Designing an antibody Fv against an actinomycete zinc finger protein

The target is a zinc finger protein from Actinomycetes, and the sequence shown may be just one domain of it. The surface that the binder covers combines a loop rich in basic and polar residues, short strands bearing aromatic side chains, and a helix with both charged and nonpolar groups.

Target sequence: MGSQRSLLKSLTAGVAGKKHYCKGNKRHVLLKGDRILVIKIERDSFHYCLDCGLKFIATARKDLAALETDLLATP

Starting Fv, VH then VL: VH: EVQLVESGGGLVQPGGSLRLSCATSGFTFSKYDMSWVRQPPGKALEWLGFIRPKRYGGTTEYSASVKGRFSISRDNSQSILYLQMNTLRAEDSATYYCARDNLGGYDNDYWGQGTSVTVSS VL: DIVMTQSPSSLAVSAGEKVTMSCKSSQSLEEYGLGFLNIAWYQQKPGQSPKLLIYWADDRASGVPDRFTGSGSGTDFTLTINGVQAEDLAVYYCKQDSLLSTFGGGTKLELK

A model of the two together, with the target as the first chain:
């Protein structure tokens, strides 16, 4: 498989190892075994519950579409 | 069709207790966080607290104005949300609404019609 | 506790005018630029229960007309009505949804 750089270097899908809280909203409880989105920034790791993770991904898709439009419109 | 119907409001003396019910239908009640909100006559909305689904421990959080006096509970088998109000004060007089918390967002996408509580001697 | 401050407390406009109302939070509703803007706007018509208009600062709820627009970030949030109609007479509330939710004091919209 050919090597290609990705804009998504610091994002992974994961599973919660213990009870803790979603970074997207403190109301969201993460239980052991829950699917999570993991975002790494420098030495910090941020965990999002499935619902927040999917919202983050949906927002990112919209932002990438807007960025692509802007790139194509610039001379 | 999502429906929420509050009941149990009425006249109560200061220091008294009252339990409100919120009967729900049209959605899988056990999957949703649920909230209570009140509105004194002619005044702003005031959020009171919420209760999590059993999957998340059924835990509750309360505003400072009611913490220690009010208790939120749920009956998932009957799809009923409850608000137990103790040590009532005149400032607790309001219309009380139950509301469903949107999955993942916590904005209140469905509201009941409200039930009136009057605390007076 | 996060305090939500709405302004103005009331305003009166003619049908067809553009209306802007403000909601300010006592602390940022963002974190590291990665958080969600957990703020919503509600409409309450006289004698009715509140109705969700806007969530996540700028997303319209289902069935809400395009004339309602939410915007803002950080601590400053705005609800705009482009071309006010008679059925828009209501009190408008913002609400932040951290661990403990809080409502603003409301903005009453009247038509002349």
């Amino acid at each position: 498989m050919g090597s290609q750089r990705s804009l998504l270097k610091s994002l992974t899908a994961g599973v919660a190892g213990k009870k803790h809280y979603c970074k997207g909203n403190k109301r969201h409880v993460l239980l052991k075994g829950d699917r999570i989105l993991v975002i790494k920034i420098e030495r910090d790791s941020f965990h999002y519950c499935l619902d927040c993770g999917l919202k983050f991904i949906a927002t990112a898709r919209k932002d990438l579409a807007a960025l692509e439009t802007d790139l194509l419109a610039t001379p | 069709e999502v429906q929420l119907v509050e009941s149990g409001g009425g006249l109560v003396q200061p220091g008294g207790s009252l339990r409100l019910s919120c009967a729900t239908s049209g959605f899988t009640f056990s999957k949703y966080d649920m909230s209570w909100v009140r509105q004194p006559p002619g005044k702003a909305l005031e959020w009171l607290g919420f209760i999590r689904p059993k999957r998340y421990g059924g835990t509750t959080e309360y505003s400072a104005s009611v913490k220690g006096r009010f208790s939120i509970s749920r009956d998932n088998s009957q799809s009923i949300l409850y608000l137990q109000m103790n040590t009532l004060r005149a400032e607790d007089s309001a219309t009380y609404y139950c509301a469903r918390d949107n999955l993942g967002g916590y904005d209140n996408d469905y509201w009941g019609q409200g039930t009136s509580v009057t605390v007076s001697s | 506790d996060i305090v939500m401050t709405q302004s103005p407390s009331s305003l009166a406009v003619s049908a067809g005018e553009k209306v802007t109302m403000s909601c300010k939070s006592s602390q940022s509703l963002e974190e590291y630029g990665l958080g969600f803007l957990n703020i919503a706007w509600y409409q309450q018509k006289p004698g009715q229960s509140p109705k969700l208009l806007i969530y996540w600062a700028d997303d319209r709820a289902s069935g809400v007309p395009d004339r309602f627009t939410g915007s803002g970030s950080g601590t400053d949030f705005t609800l705009t009505i482009n071309g006010v109609q008679a059925e828009d007479l209501a009190v408008y509330y913002c609400k932040q949804d951290s661990l403990l939710s809080t409502f603003g004091g409301g903005t009453k919209l009247e038509l002349k």

Every structure and outcome here comes from a computer model, so the effects are plausible predictions that no experiment has checked. Binder residues are marked VH or VL and numbered sequentially along each chain, and unmarked residues belong to the target. Each variant is made from, and compared with, the best design so far, called the template. The first template is the starting Fv, which the model cannot place on the target with confidence.

VL Y32N + D97S scores above the starting design. The Fv now has a defined position: VL Asn32, in CDR-L1, rests against Gly24 and forms a backbone hydrogen bond with Tyr48, while VL Ser97, in CDR-L3, forms one with Asn25. Smaller, uncharged side chains may let these loops approach the target, though neither edit can be credited alone. This variant becomes the template.

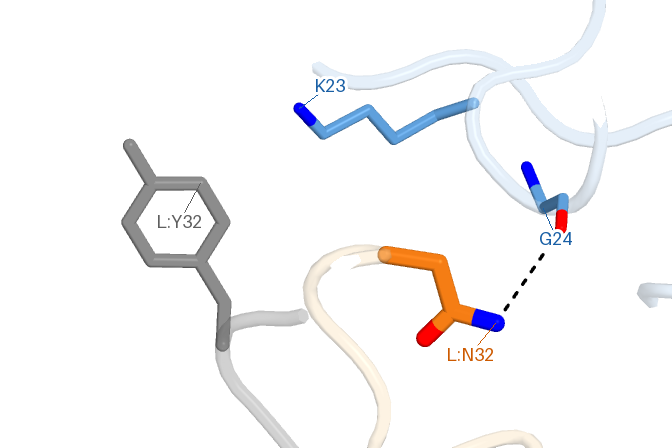
VL Y32N near target Lys23 and Gly24, with the old binder laid onto the new pose, the old side chain in gray, the new one in orange and target residues in blue. These views use one predicted model apiece and draw its polar contacts as dashes; some don't hold up in repeat predictions, and the text doesn't count them.

With VL D59S, predicted binding is far weaker. VL Asp59, in CDR-L2, forms a salt bridge with Lys55 on the helix. Serine cannot supply that negative charge, and the model no longer finds a reliable pose. Since this is a single edit, it suggests that the charge pair helps anchor the complex. The aspartate stays.

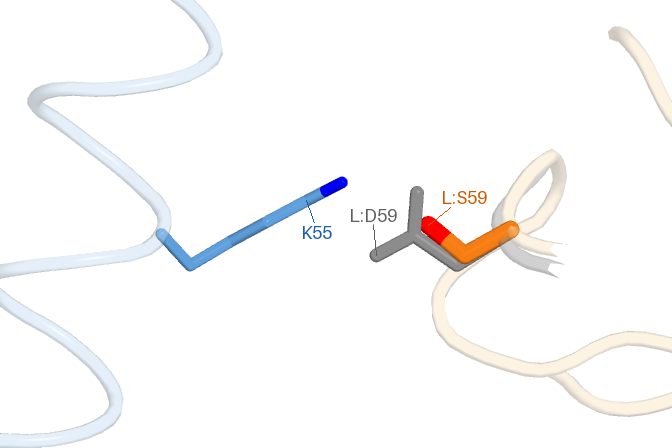
VL D59S beside target Lys55, with the variant laid onto the earlier design's pose.

VH Y56D + G104R + Y106S is expected to help. In CDR-H3, VH Tyr106 lies against Arg27 and His28, whereas the new serine makes a backbone hydrogen bond with Arg27 and a hydrogen bond with His28. A small polar group plausibly suits this polar loop. VH Arg104, like the glycine before it, only grazes His28 and Asp51. In CDR-H2, VH Asp56 keeps the tyrosine's contact with Val29 but loses Leu31. Elsewhere, VL Leu34 gains packing with Phe46, and VL Phe36 with Tyr48. The contributions cannot be separated, and all three edits enter the template.

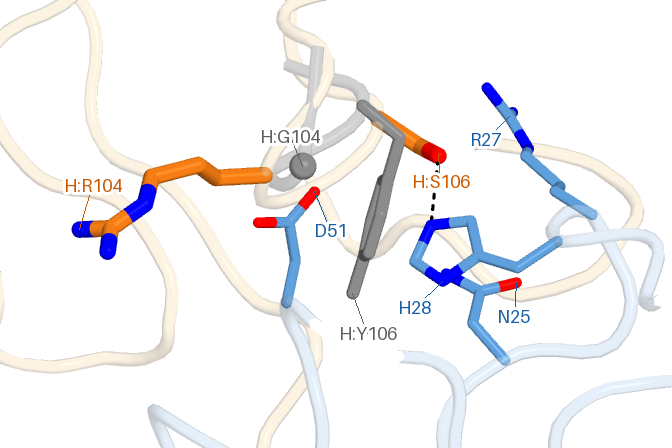
VH Y106S and G104R with target Asn25, Arg27, His28 and Asp51.

VH R52L + VL G33N scores far below the template. VH Arg52, in CDR-H2, hydrogen bonds to the backbone of Lys26 and Arg27 and lies along Arg27 and Val29. Leucine has no side-chain donors for those bonds, and the pose becomes uncertain. VL Gly33 has no stable target contact, but replacing a glycine can change a loop's shape, so either edit could be responsible.

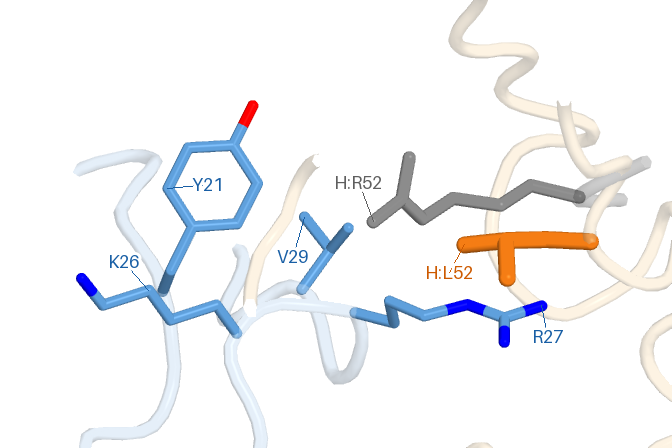
VH R52L with target Tyr21, Lys26, Arg27 and Val29.

Predicted binding is much weaker for VH R52F + L103P + S106T. Again no dependable pose emerges. Phenylalanine cannot reproduce the hydrogen bonds of VH Arg52. Proline constrains CDR-H3 where VH Leu103 only brushes Asp51, and threonine adds a methyl group where VH Ser106 bonds to Arg27 and His28. Loss of the arginine is shared with the previous variant, which makes it a reasonable suspect, although it is not isolated.

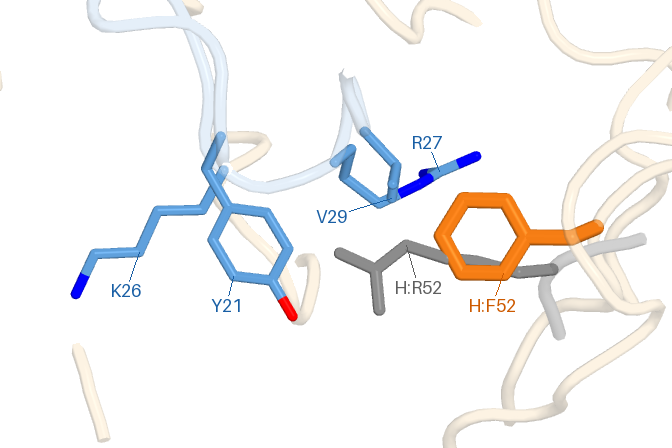
VH R52F with target Tyr21, Lys26, Arg27 and Val29.

VL S101W scores about level with the template. In CDR-L3, the serine's hydrogen bond to Arg27 gives way to tryptophan packing, while VH Arg52 and VL Ser98 lose their contacts with that residue. An aromatic ring can pair well with arginine, which may offset the losses. The serine is retained.

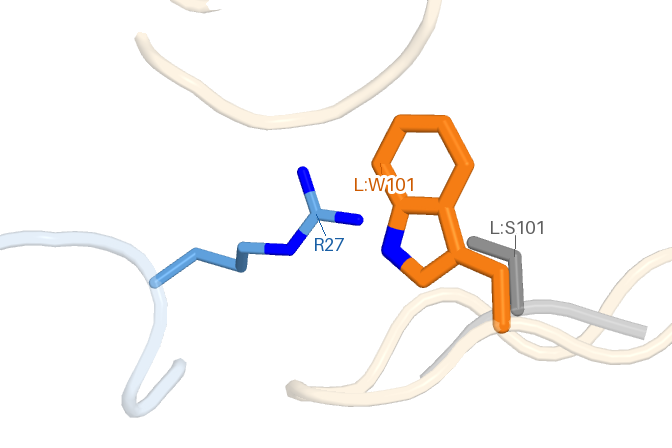
VL S101W beside target Arg27.

For VL F36I, predicted binding is stronger. Both side chains, in CDR-L1, pack against Gly24, Tyr48, Cys52, Lys55 and Phe56, a largely nonpolar patch where loop, strand and helix meet. The unchanged partners do not explain the gain, though the smaller, branched isoleucine may fit more comfortably. The edit joins the template.

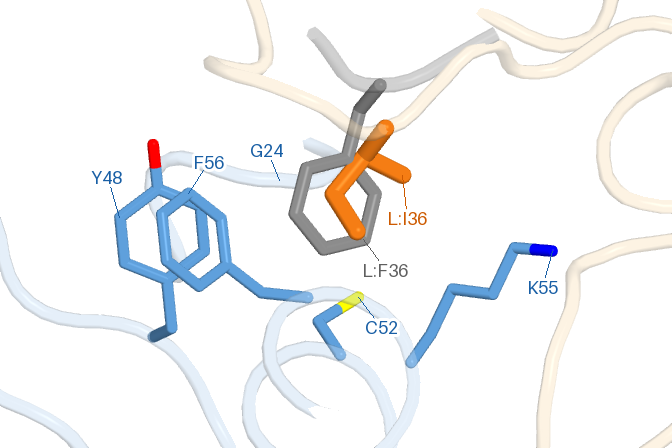
VL F36I among target Gly24, Tyr48, Cys52, Lys55 and Phe56.

VH G105I + S106W is expected to hurt. VH Gly105 has no lasting contact, and isoleucine adds only a glancing one with His28. VH Trp106 packs against His28 in place of the serine's hydrogen bond. CDR-L1 also rearranges its contacts: VL Ile36 loses Gly24 and Phe56, VL Leu34 trades Phe46 for Ile39 and Phe56, and VL Asn32 gains Gly24. Extra bulk in CDR-H3 may be shifting the whole Fv, and the template stands.

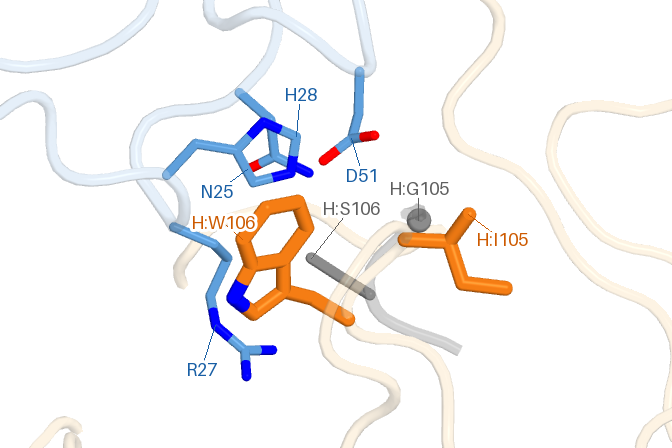
VH S106W and G105I with target Asn25, Arg27, His28 and Asp51.

VL W56E + S97L scores far below the template. VL Trp56, in CDR-L2, covers Asp51, Cys52 and Lys55. Glutamate forms a salt bridge with Lys55 but loses the other two partners. VL Leu97 preserves the backbone bond to Asn25, yet the VH Ser106 bond to His28 and some CDR-L1 packing disappear. A new charge pair seems a poor exchange for a broad ring, although the leucine may share the blame.

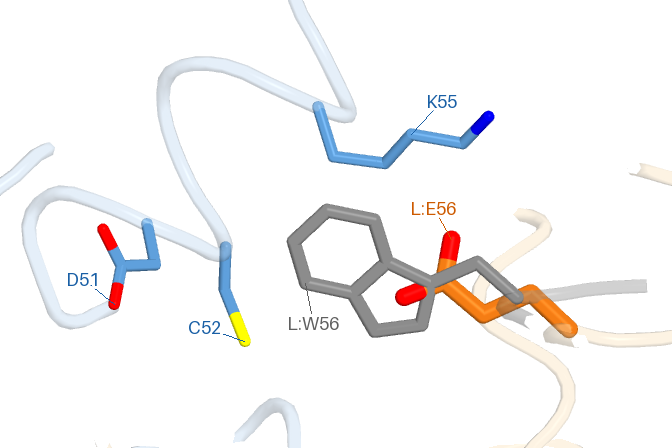
VL W56E with target Asp51, Cys52 and Lys55.

Predicted binding weakens with VH D56L + VL S98K. VH Leu56 reaches Leu31 as well as Val29, but VL Lys98 loses the serine's backbone bond to Arg27 and only skims Asn25 and Arg27. Lysine may be unwelcome beside this basic loop. New contacts appear, including a salt bridge from VH Asp33 to Arg27, but VH Arg55 loses its salt bridge with Asp34, and VH Arg52 and VL Leu99 each lose a contact with Arg27.

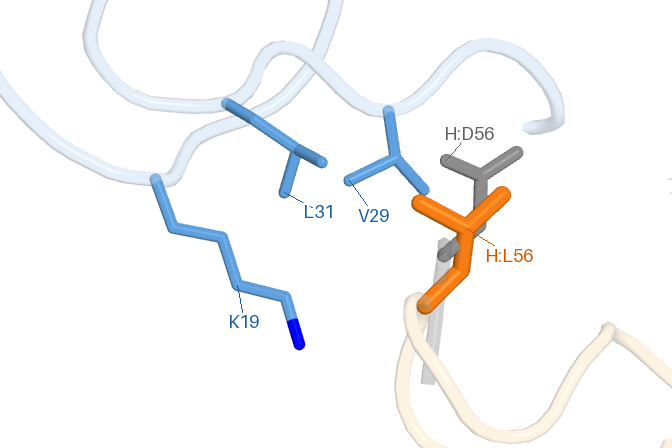
VH D56L with target Lys19, Val29 and Leu31.

VH S106Q + VL G35T is expected to hurt. Glutamine keeps the hydrogen bond to His28 and adds one to Asn25, and VL Glu31 gains a salt bridge with Lys23. However, the faint contacts at VL position 35 move from Phe56 and Thr59 to Lys23 and Gly24, and VL Ile36 loses Tyr48. Disturbed CDR-L1 packing may outweigh the added polar bonds.

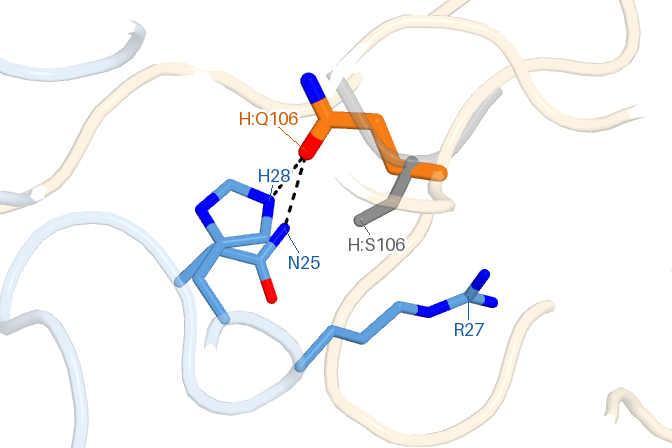
VH S106Q with target Asn25, Arg27 and His28.

VH R104K leaves predicted binding essentially unchanged. In the current template VH Arg104 packs against Asp51, and lysine does the same. Either long, basic side chain appears to serve, and the arginine remains.

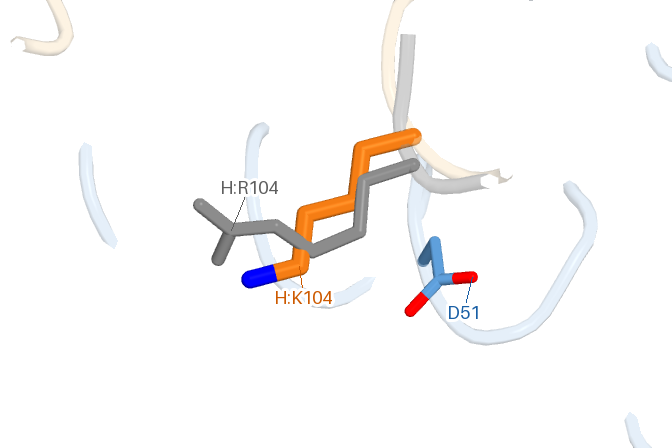
VH R104K beside target Asp51.

VH F50W scores below the template. Both rings, in CDR-H2, lie against Arg27. With tryptophan, VH Asp33 gains packing and a salt bridge there, but VH Arg52 loses Val29, and VH Arg55 loses both Leu31 and its salt bridge with Asp34. The larger ring probably displaces the rest of CDR-H2.

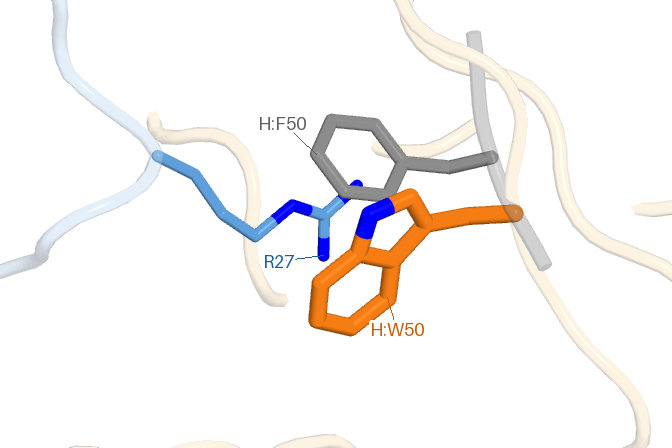
VH F50W beside target Arg27.

VL D58E + L100F is expected to make little difference. In CDR-L2, glutamate preserves the aspartate's salt bridges with Lys55 and Lys62, so charge seems to matter more than length. VL Phe100 is as marginal to Arg27 as the leucine is. VH Leu103 gains a backbone bond with His28, without evident benefit, and neither edit is kept.

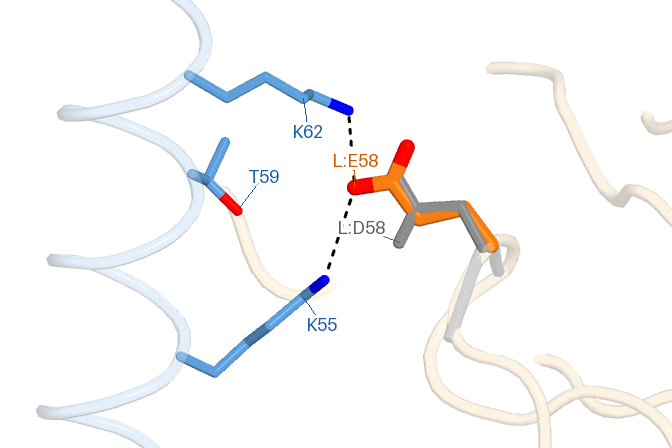
VL D58E with target Lys55, Thr59 and Lys62.

With VH D56L + VL W56D, predicted binding is weaker. VH Leu56 again adds Leu31, and again the salt bridge from VH Arg55 to Asp34 goes. VL Asp56 touches only Lys55, giving up the tryptophan's hold on Asp51 and Cys52. VH Ser106 loses His28 and VL Leu34 loses Phe46, despite new contacts from VH Arg104 and VL Asn32. Each edit has now appeared, or has a close analogue, in two unfavorable variants, but neither is tested alone.

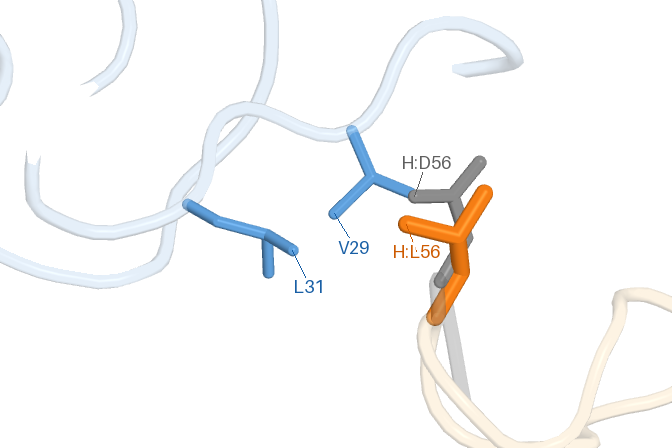
VH D56L with target Val29 and Leu31.

The best design overall carries VH Y56D + G104R + Y106S and VL Y32N + F36I + D97S. It scores far above the start, and the model has moderate confidence in its interface.

Final Fv: VH: EVQLVESGGGLVQPGGSLRLSCATSGFTFSKYDMSWVRQPPGKALEWLGFIRPKRDGGTTEYSASVKGRFSISRDNSQSILYLQMNTLRAEDSATYYCARDNLRGSDNDYWGQGTSVTVSS VL: DIVMTQSPSSLAVSAGEKVTMSCKSSQSLEENGLGILNIAWYQQKPGQSPKLLIYWADDRASGVPDRFTGSGSGTDFTLTINGVQAEDLAVYYCKQSSLLSTFGGGTKLELK

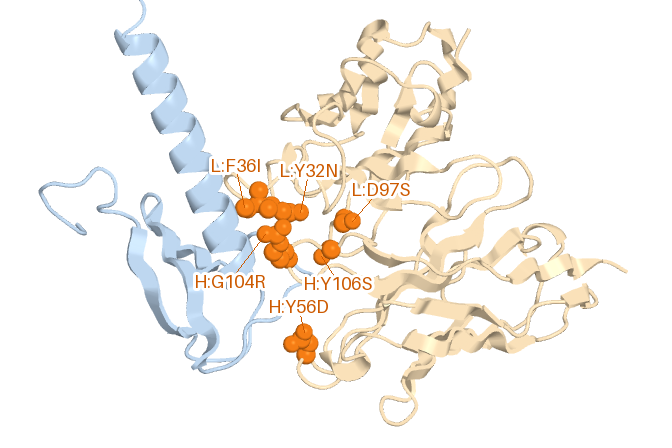
The final complex, with the target in pale blue, the binder in pale orange and side chains that differ from the start as orange spheres.

On the target's helix, the predictions favor acidic residues at VL 58 and 59 facing Lys55, with VL 58 also reaching Lys62. VL Asp59 has the clearest support, while VL 58 appears to accept glutamate too. Beside them, they favor nonpolar packing: VL Trp56 over Cys52, isoleucine rather than phenylalanine at VL 36, and VL Leu34 against Phe46. Near Asp51, VH 104 can be arginine or lysine.

On the basic loop, the predictions favor hydrogen bonding, from VH Arg52 to the backbone of Lys26 and Arg27, from VH Ser106 to His28, and from the CDR-L3 backbone to Asn25 and Arg27. VH Phe50 and Asp101 also engage Arg27, and VH Arg55 pairs with Asp34.

The single edits to avoid are VL D59S and VH F50W. Combined edits argue, less firmly, against hydrophobic replacements for VH Arg52, acids at VL 56, leucine at VH 56, lysine at VL 98, larger residues at VH 106 and replacing the CDR-L1 glycines. A new contact is a doubtful gain when it costs an established one elsewhere.